Editing a nanobody against an AlpA family regulator

The target is an AlpA family phage regulatory protein from Acinetobacter.

Target sequence: MSESTKKWLLLKEIASYSAQPEKQHVYKSGLNKGKVKIIKARPAKSGLLPVSEKTIWSWIRAGKFPKPIPLSESIRVWRVEEINEWISKKEEGITHE

Starting nanobody, numbered sequentially along the chain: DVQLVESGGGSVQAGGSLRLSCAASGKTFSIRSMGWFRQAPGKEREGVAAGISGLGSTYYADSVKGRFTVSLDNAENTVYLQMNSLKPEDTALYYCAAGRLIGTSPDMEKYMNYWGQGTQVTVSS

All structures and binding effects here come from computation rather than measurement.

What happens with S57T + L101N + I102S? In the binder's CDR2, Ser57 grazes target Lys6. In CDR3, Leu101 packs against target Asn84 and Ile87, while Ile102 rests on target Leu48, Val80 and Ile83 and hydrogen-bonds through its backbone to Asn84.

Result: The variant ranks far lower than the starting design, which remains the parent, the design being edited. No reliable pose emerges. Two polar side chains probably cover this largely hydrophobic patch poorly.

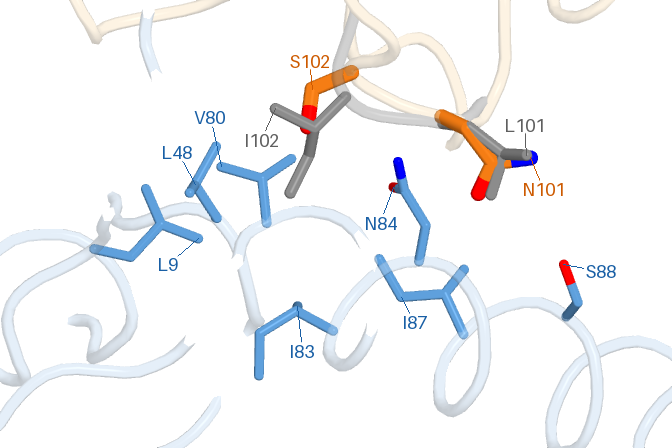
I102S and L101N, laid onto the parent's pose near target Leu48, Val80, Asn84 and Ile87, with old side chains gray, new ones orange and target residues blue. In every panel, a dashed line is a polar contact in that particular model; only those that persist from model to model count as bonds in the text.

How does T58N + R100L fare? Binder Thr58 has no lasting target contact, and Arg100 in CDR3 lies against target Glu91, forming a salt bridge.

Result: It comes out behind in the prediction. Asn58 also stays clear of the target, and Leu100 only brushes target Ile87 and Glu91. The likely cost is the salt bridge, which uncharged leucine cannot form.

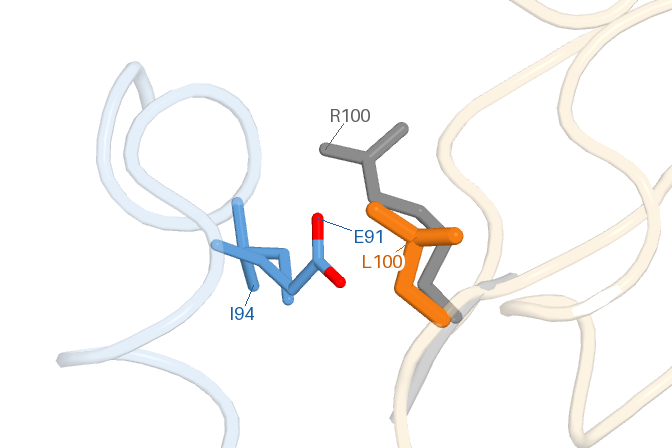
R100L beside target Glu91 and Ile94.

What about Y59I + T104L? Tyr59 in CDR2 packs against target Ser4 and Thr5 and hydrogen-bonds to the Lys6 backbone. Thr104 in CDR3 lightly touches target Thr5, Lys6 and Val80.

Result: The pair is predicted to weaken binding, and its pose is uncertain. Isoleucine has neither tyrosine's ring nor its hydroxyl, which may matter against this polar loop.

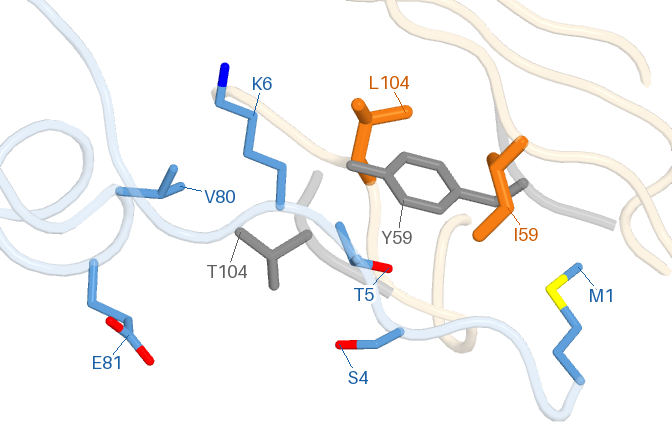
Y59I and T104L near target Ser4, Thr5, Lys6 and Val80.

Where does L55Q + Y111W rank? Leu55 in CDR2 sits against target Glu13 and Leu48, and Tyr111 in CDR3 just reaches target Asn84.

Result: It ranks worse. Gln55 keeps the contact with Glu13 but loses Leu48, and Trp111 finds no steady partner. A salt bridge from framework Lys65 to target Glu3 also disappears. Polar glutamine may be a poorer neighbor for the target's leucine.

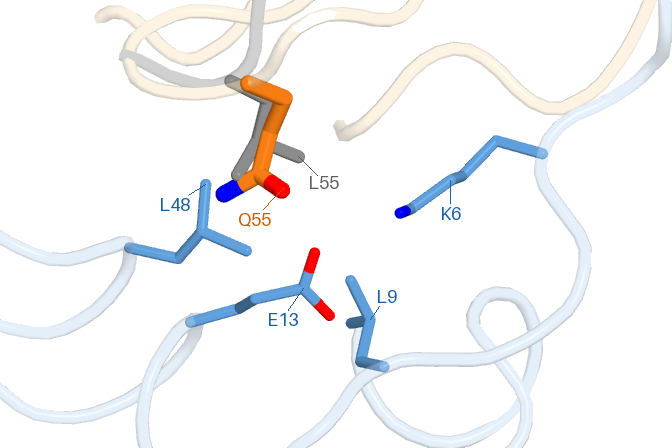
L55Q near target Leu9, Glu13 and Leu48.

What does R32L + R100K + L101T do? Arg32 in CDR1 hydrogen-bonds to the backbone of target Leu48 and packs against Ile87. Arg100 pairs with target Glu91, and Leu101 covers target Asn84 and Ile87.

Result: The variant falls far behind in the prediction, with no dependable pose. Lysine preserves the charge at 100, so the missing side-chain hydrogen bond at 32 and the smaller residue at 101 are plausible causes.

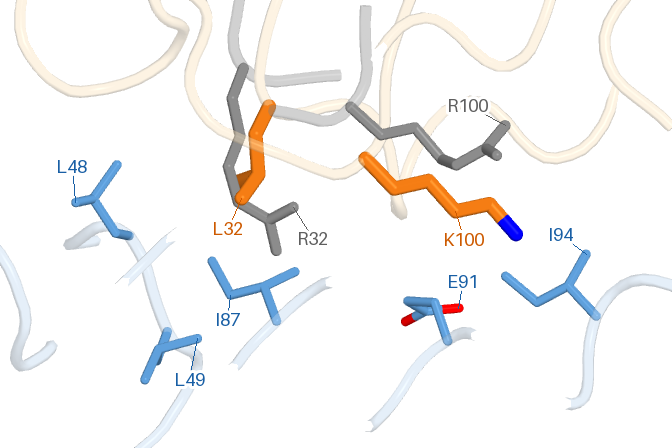
R100K and R32L near target Leu48, Ile87 and Glu91.

How does I52R + L55G + T104S compare? Ile52 in CDR2 skims target Lys6 and Leu48, Leu55 packs against target Glu13 and Leu48, and Thr104 grazes target Thr5, Lys6 and Val80.

Result: It ranks much lower, and the binder cannot be placed with confidence. Arginine may bring an unwelcome positive charge near Lys6, while glycine leaves no side chain at 55 to pack.

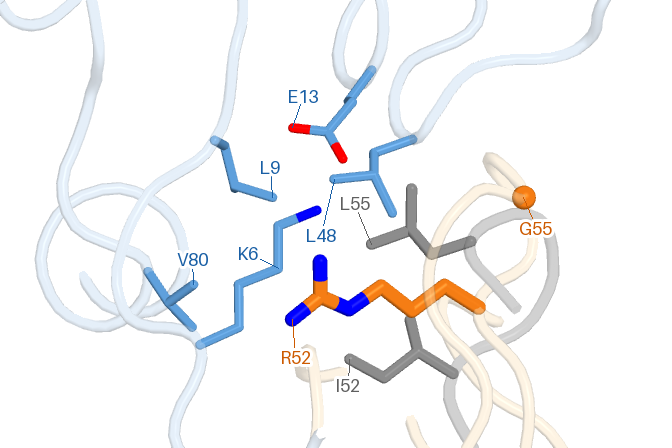
I52R and L55G near target Lys6, Glu13 and Leu48.

What follows from S53R + T104S + P106G? Ser53 in CDR2 brushes target Leu48, Thr104 has its light contacts with target Thr5, Lys6 and Val80, and Pro106 in CDR3 has no steady partner.

Result: This variant ranks higher and becomes the parent. Ser104 packs against Val80 and makes a backbone-to-backbone hydrogen bond with Lys6. Arg53 only grazes Leu48, and Gly106 grazes target Met1. Leu55 loses its packing on Leu48, and Lys65 its salt bridge. A smaller residue at 104 and a flexible glycine may let CDR3 settle closer, though no edit can be credited alone.

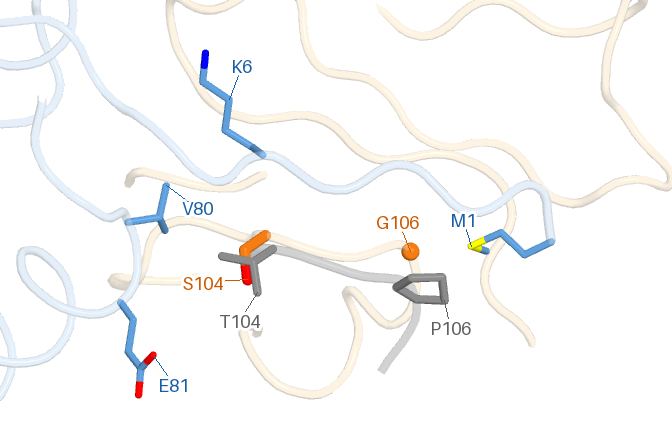
T104S and P106G near target Met1, Lys6 and Val80.

What happens with S104H + G106S? Ser104 has its backbone bond to target Lys6 and its contact with Val80, while Gly106 just reaches target Met1.

Result: The variant ranks about level, and the parent stays. His104 keeps the backbone bond and packs against target Lys6, Val80 and Glu81, and Ser106 skims target Ser4. Binder Arg32, however, loses packing it had on Leu48, so gains and losses may cancel.

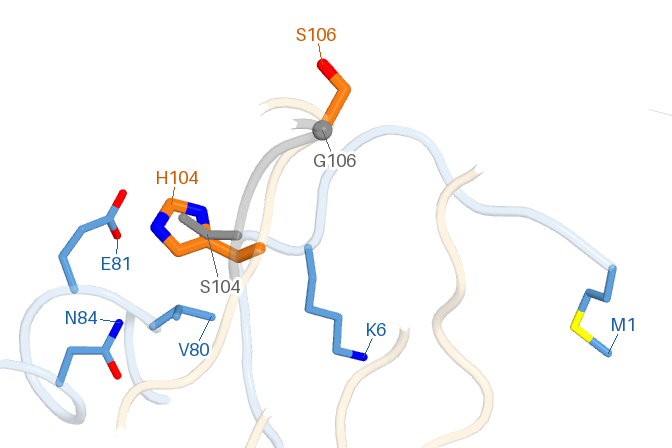
S104H and G106S near target Met1, Lys6, Val80 and Glu81.

How does Y59M + G106S fare? In this parent, Tyr59 packs against target Ser4, and Gly106 grazes target Met1.

Result: The pair ranks lower. Met59 only brushes Ser4, Ser106 has no lasting contact, and Arg32 again slips off Leu48. Since G106S was tolerated alongside S104H, losing tyrosine's flat ring is the likelier cause.

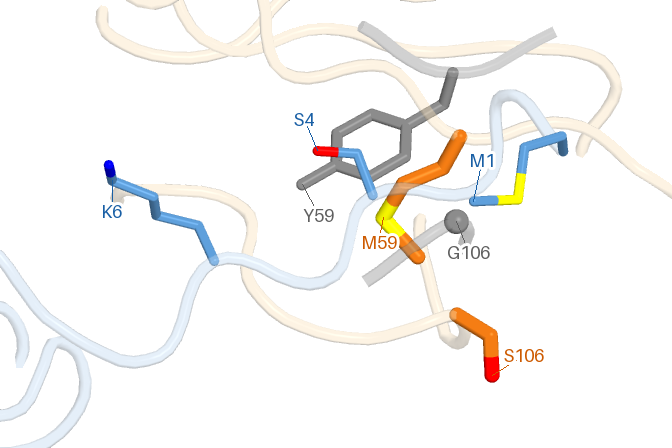
Y59M and G106S near target Met1, Ser4 and Lys6.

What about L101S + Y111T? Leu101 lies across target Asn84 and Ile87, and Tyr111 touches Asn84 lightly.

Result: A large weakening of binding is predicted, with no trustworthy pose. Both edits shrink side chains facing the same helix, and serine probably cannot replace leucine's hydrophobic contact with Ile87.

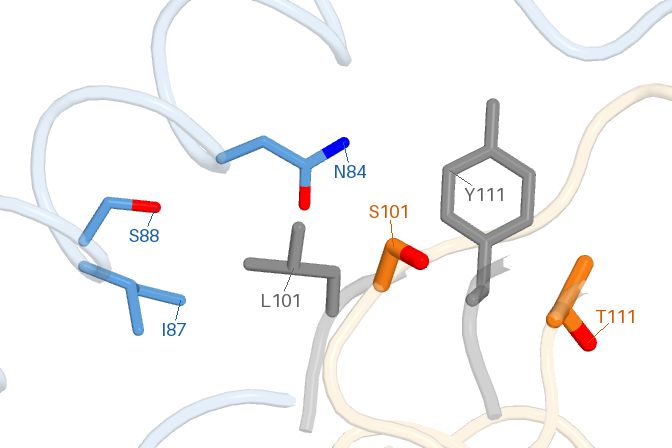
L101S and Y111T near target Asn84, Ile87 and Ser88.

Where does F29V + I52L + Y59W rank? Phe29 in CDR1 skims target Pro50, Ile52 now packs against target Lys6, and Tyr59 against target Ser4.

Result: It comes out behind in the prediction. Val29 packs against Pro50, Leu52 keeps Lys6, and Leu55 regains Leu48. Yet Trp59 only grazes Ser4, and Ser104 loses its packing on Val80. An aromatic ring alone may not suffice at 59, where tyrosine's shape seems to fit better.

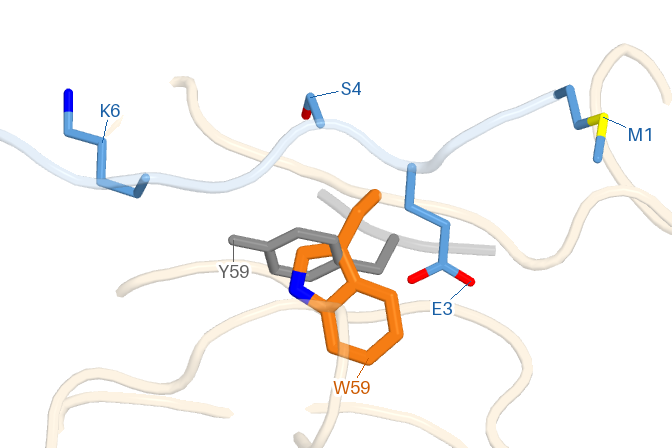
Y59W near target Glu3, Ser4 and Lys6.

What does L101R + I102V + S104Y do? Leu101 covers target Asn84 and Ile87. Ile102 contacts target Leu48, Val80 and Ile83 and bonds to Asn84, while Ser104 meets target Lys6 and Val80.

Result: The variant ranks far worse and has no reliable pose. A charge at 101 and a shorter side chain at 102 could both spoil the hydrophobic packing, and the part played by Tyr104 is unclear.

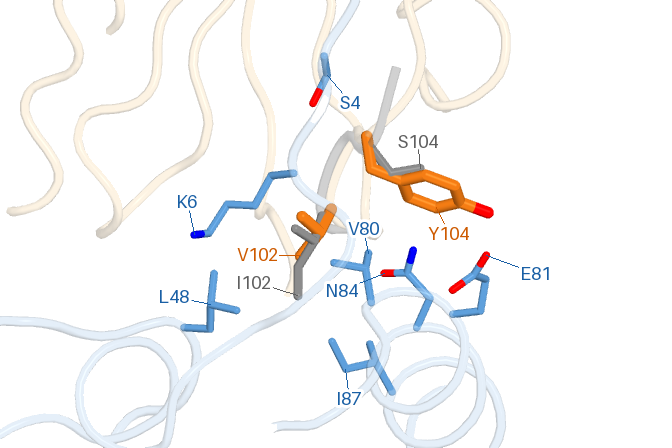
I102V and S104Y near target Lys6, Leu48, Val80 and Asn84.

How does L101G + S104Y + G106S compare? Leu101 packs against target Asn84 and Ile87, Ser104 bonds to target Lys6 beside Val80, and Gly106 brushes target Met1.

Result: It lands far behind in the prediction, its pose unresolved. Glycine removes the side chain at 101, and tyrosine may be too large for 104, although histidine was accommodated there.

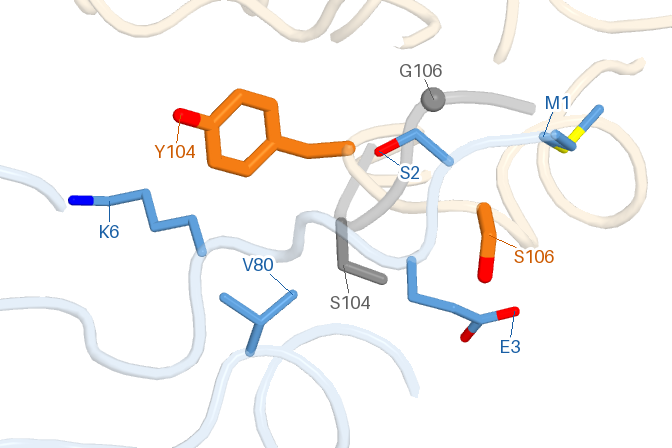
S104Y and G106S near target Met1, Lys6 and Val80.

What follows from S30A + R53G + S105G? Ser30 in CDR1 grazes target Glu91, Arg53 grazes target Leu48, and Ser105 in CDR3 has no steady contact.

Result: Binding is predicted to weaken. Ala30 loses touch with the target, Gly53 still skims Leu48, and Gly105 brushes target Ser4 and Thr5. Leu55 regains Leu48, but Arg32, Ile52 and Ser104 lose their packing on Leu48, Lys6 and Val80, respectively. Two more glycines may loosen the loops that position these residues.

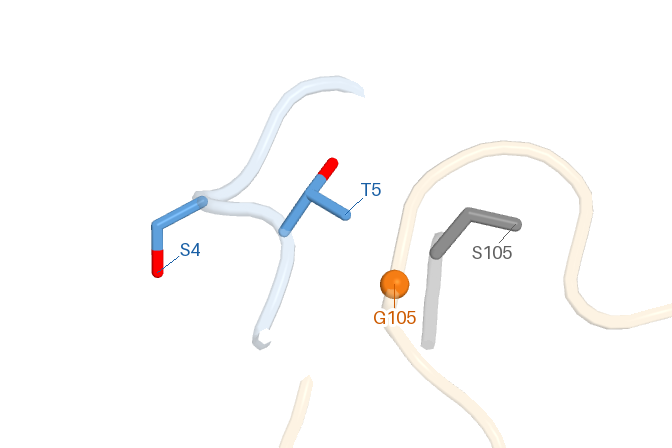
S105G beside target Ser4 and Thr5.

What happens with G56S + S57T? Gly56 in CDR2 has no steady target contact, and Ser57 just reaches target Lys6.

Result: The variant ranks better and takes over as the parent. Ser56 stays off the target and Thr57 still only grazes Lys6, so the contacts do not explain the gain. CDR2 may simply be less flexible.

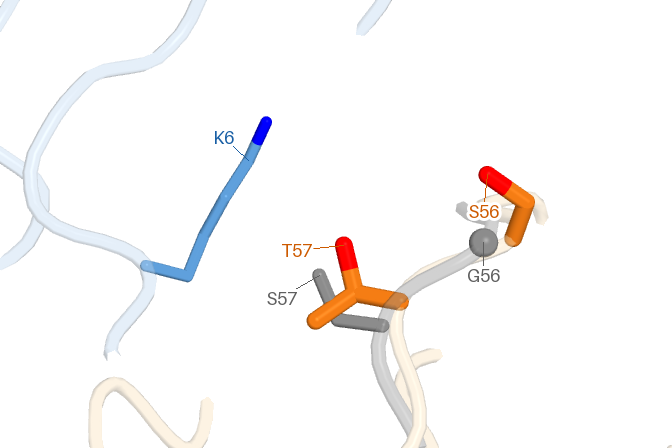
S57T and G56S near target Lys6.

How does R32L + D107H fare? Arg32 now hydrogen-bonds to the backbone of target Leu48, packs against Leu48 and Ile87, and forms a salt bridge with Glu91. Asp107 in CDR3 skims target Met1.

Result: The pair ranks lower. Leu32 only brushes Leu48 and Ile87, and His107 has no lasting contact. Leucine probably lacks the reach and the charged tip that let arginine link the target's loop and helix.

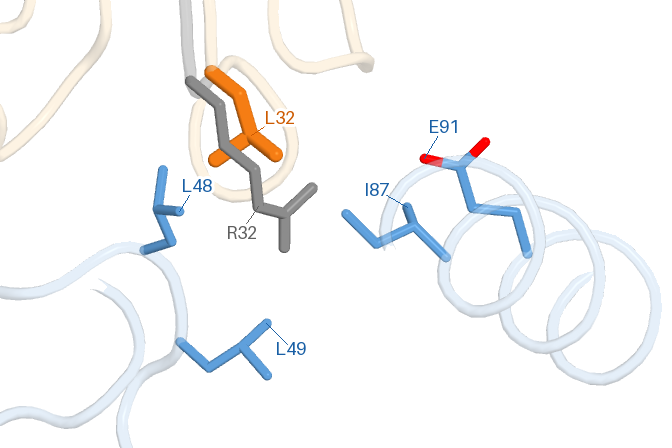
R32L near target Leu48, Ile87 and Glu91.

What about R32S + L101V? Arg32 engages target Leu48, Ile87 and Glu91, and Leu101 rests on target Asn84 and Ile87.

Result: The variant ranks far lower. Ser32 merely grazes Leu48 and Ile87, and Val101 packs only against Asn84. Binder Ile52 loses its packing on Lys6, and Arg100 its salt bridge. New contacts, from binder Tyr60 to target Ser2 and binder Asn74 to target Ser46, do not compensate. Shortening both side chains around Ile87 may let the binder shift.

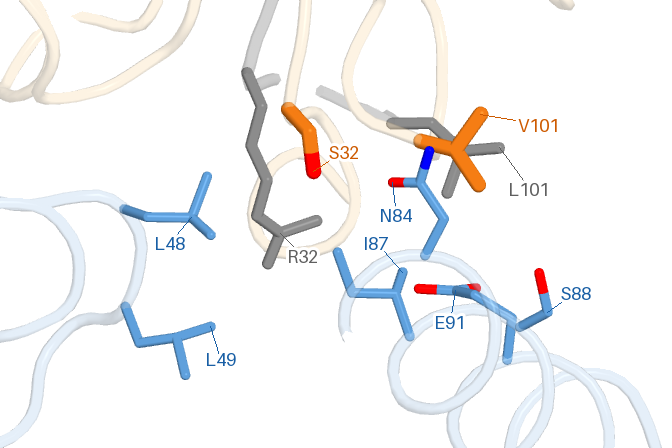
R32S and L101V near target Leu48, Asn84, Ile87 and Glu91.

Where does R53M + L101G + S104T rank? Arg53 skims target Gly47 and Leu48, Leu101 covers target Asn84 and Ile87, and Ser104 bonds to target Lys6 and packs against Val80.

Result: It comes out behind in the prediction. Met53 grazes Leu48 and Gly101 grazes Asn84, while Thr104 loses the backbone bond and only brushes target Thr5 and Val80. Binder Tyr111 now packs against Asn84, perhaps partly making up for the missing leucine.

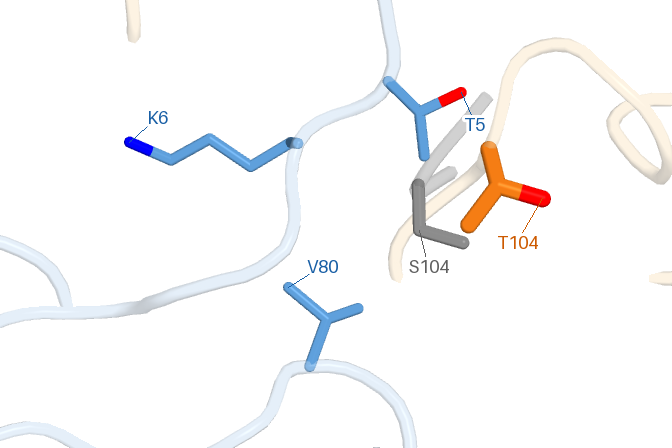
S104T near target Thr5, Lys6 and Val80.

What does S33A + G103I do? Ser33 in CDR1 has no steady target contact, and Gly103 in CDR3 lightly touches target Lys6.

Result: The pair is predicted to strengthen binding and is kept. Ala33 stays off the target, and Ile103 still only grazes Lys6. Binder Leu55 gains packing on Lys6, while Ser104 loses its bond to that residue and instead bonds through its backbone to target Lys7. The edits' own contacts do not explain the gain, which may reflect a change in loop shape.

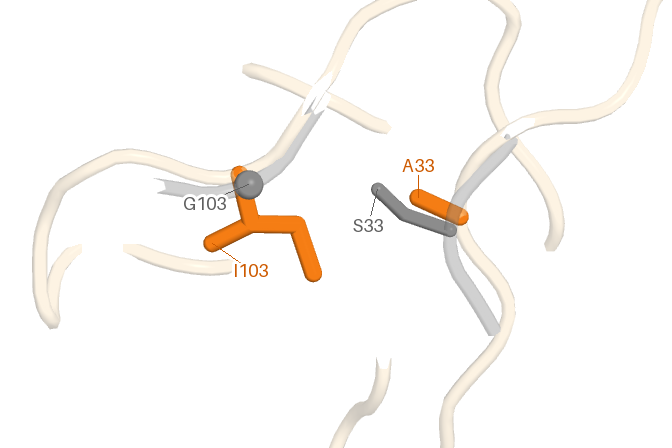
G103I and S33A, with no target residue close enough to be drawn.

This variant is the best overall. It carries S33A + S53R + G56S + S57T + G103I + T104S + P106G, ranks far higher than the start, and has a confidently predicted interface.

Final sequence: DVQLVESGGGSVQAGGSLRLSCAASGKTFSIRAMGWFRQAPGKEREGVAAGIRGLSTTYYADSVKGRFTVSLDNAENTVYLQMNSLKPEDTALYYCAAGRLIISSGDMEKYMNYWGQGTQVTVSS

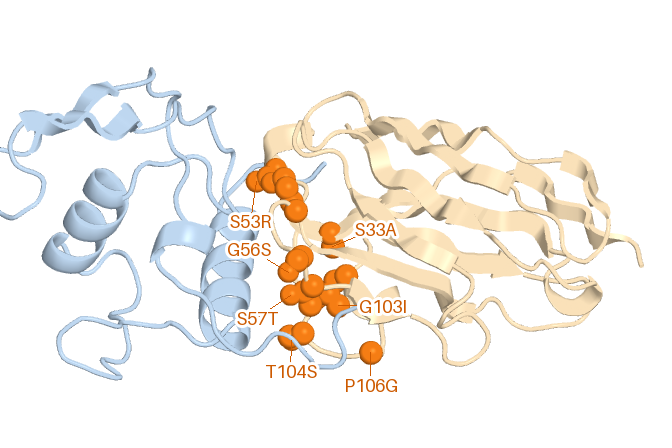
The whole final complex, with the target pale blue, the binder pale orange and side chains that differ from the start as orange spheres.

For this target, the predictions favor large aliphatic side chains at binder positions 101 and 102, with leucine against target Asn84 and Ile87 and isoleucine against target Leu48, Val80 and Ile83. They favor arginine at 32 and 100, where both pair with target Glu91 and Arg32 also bonds to the Leu48 backbone. Near target Lys6, they favor hydrophobic Ile52 and Leu55, along with Tyr59 for packing and hydrogen bonding. Serine suits 104 beside target Val80, and histidine appears tolerable.

The predictions disfavor small, polar or charged replacements at 101, shrinking 102, replacing either of those arginines or Tyr59, and taking leucine out of 55. Every variant combined edits, so these preferences are inferences. The predicted gains came from keeping the main contact residues and adjusting the loops around them.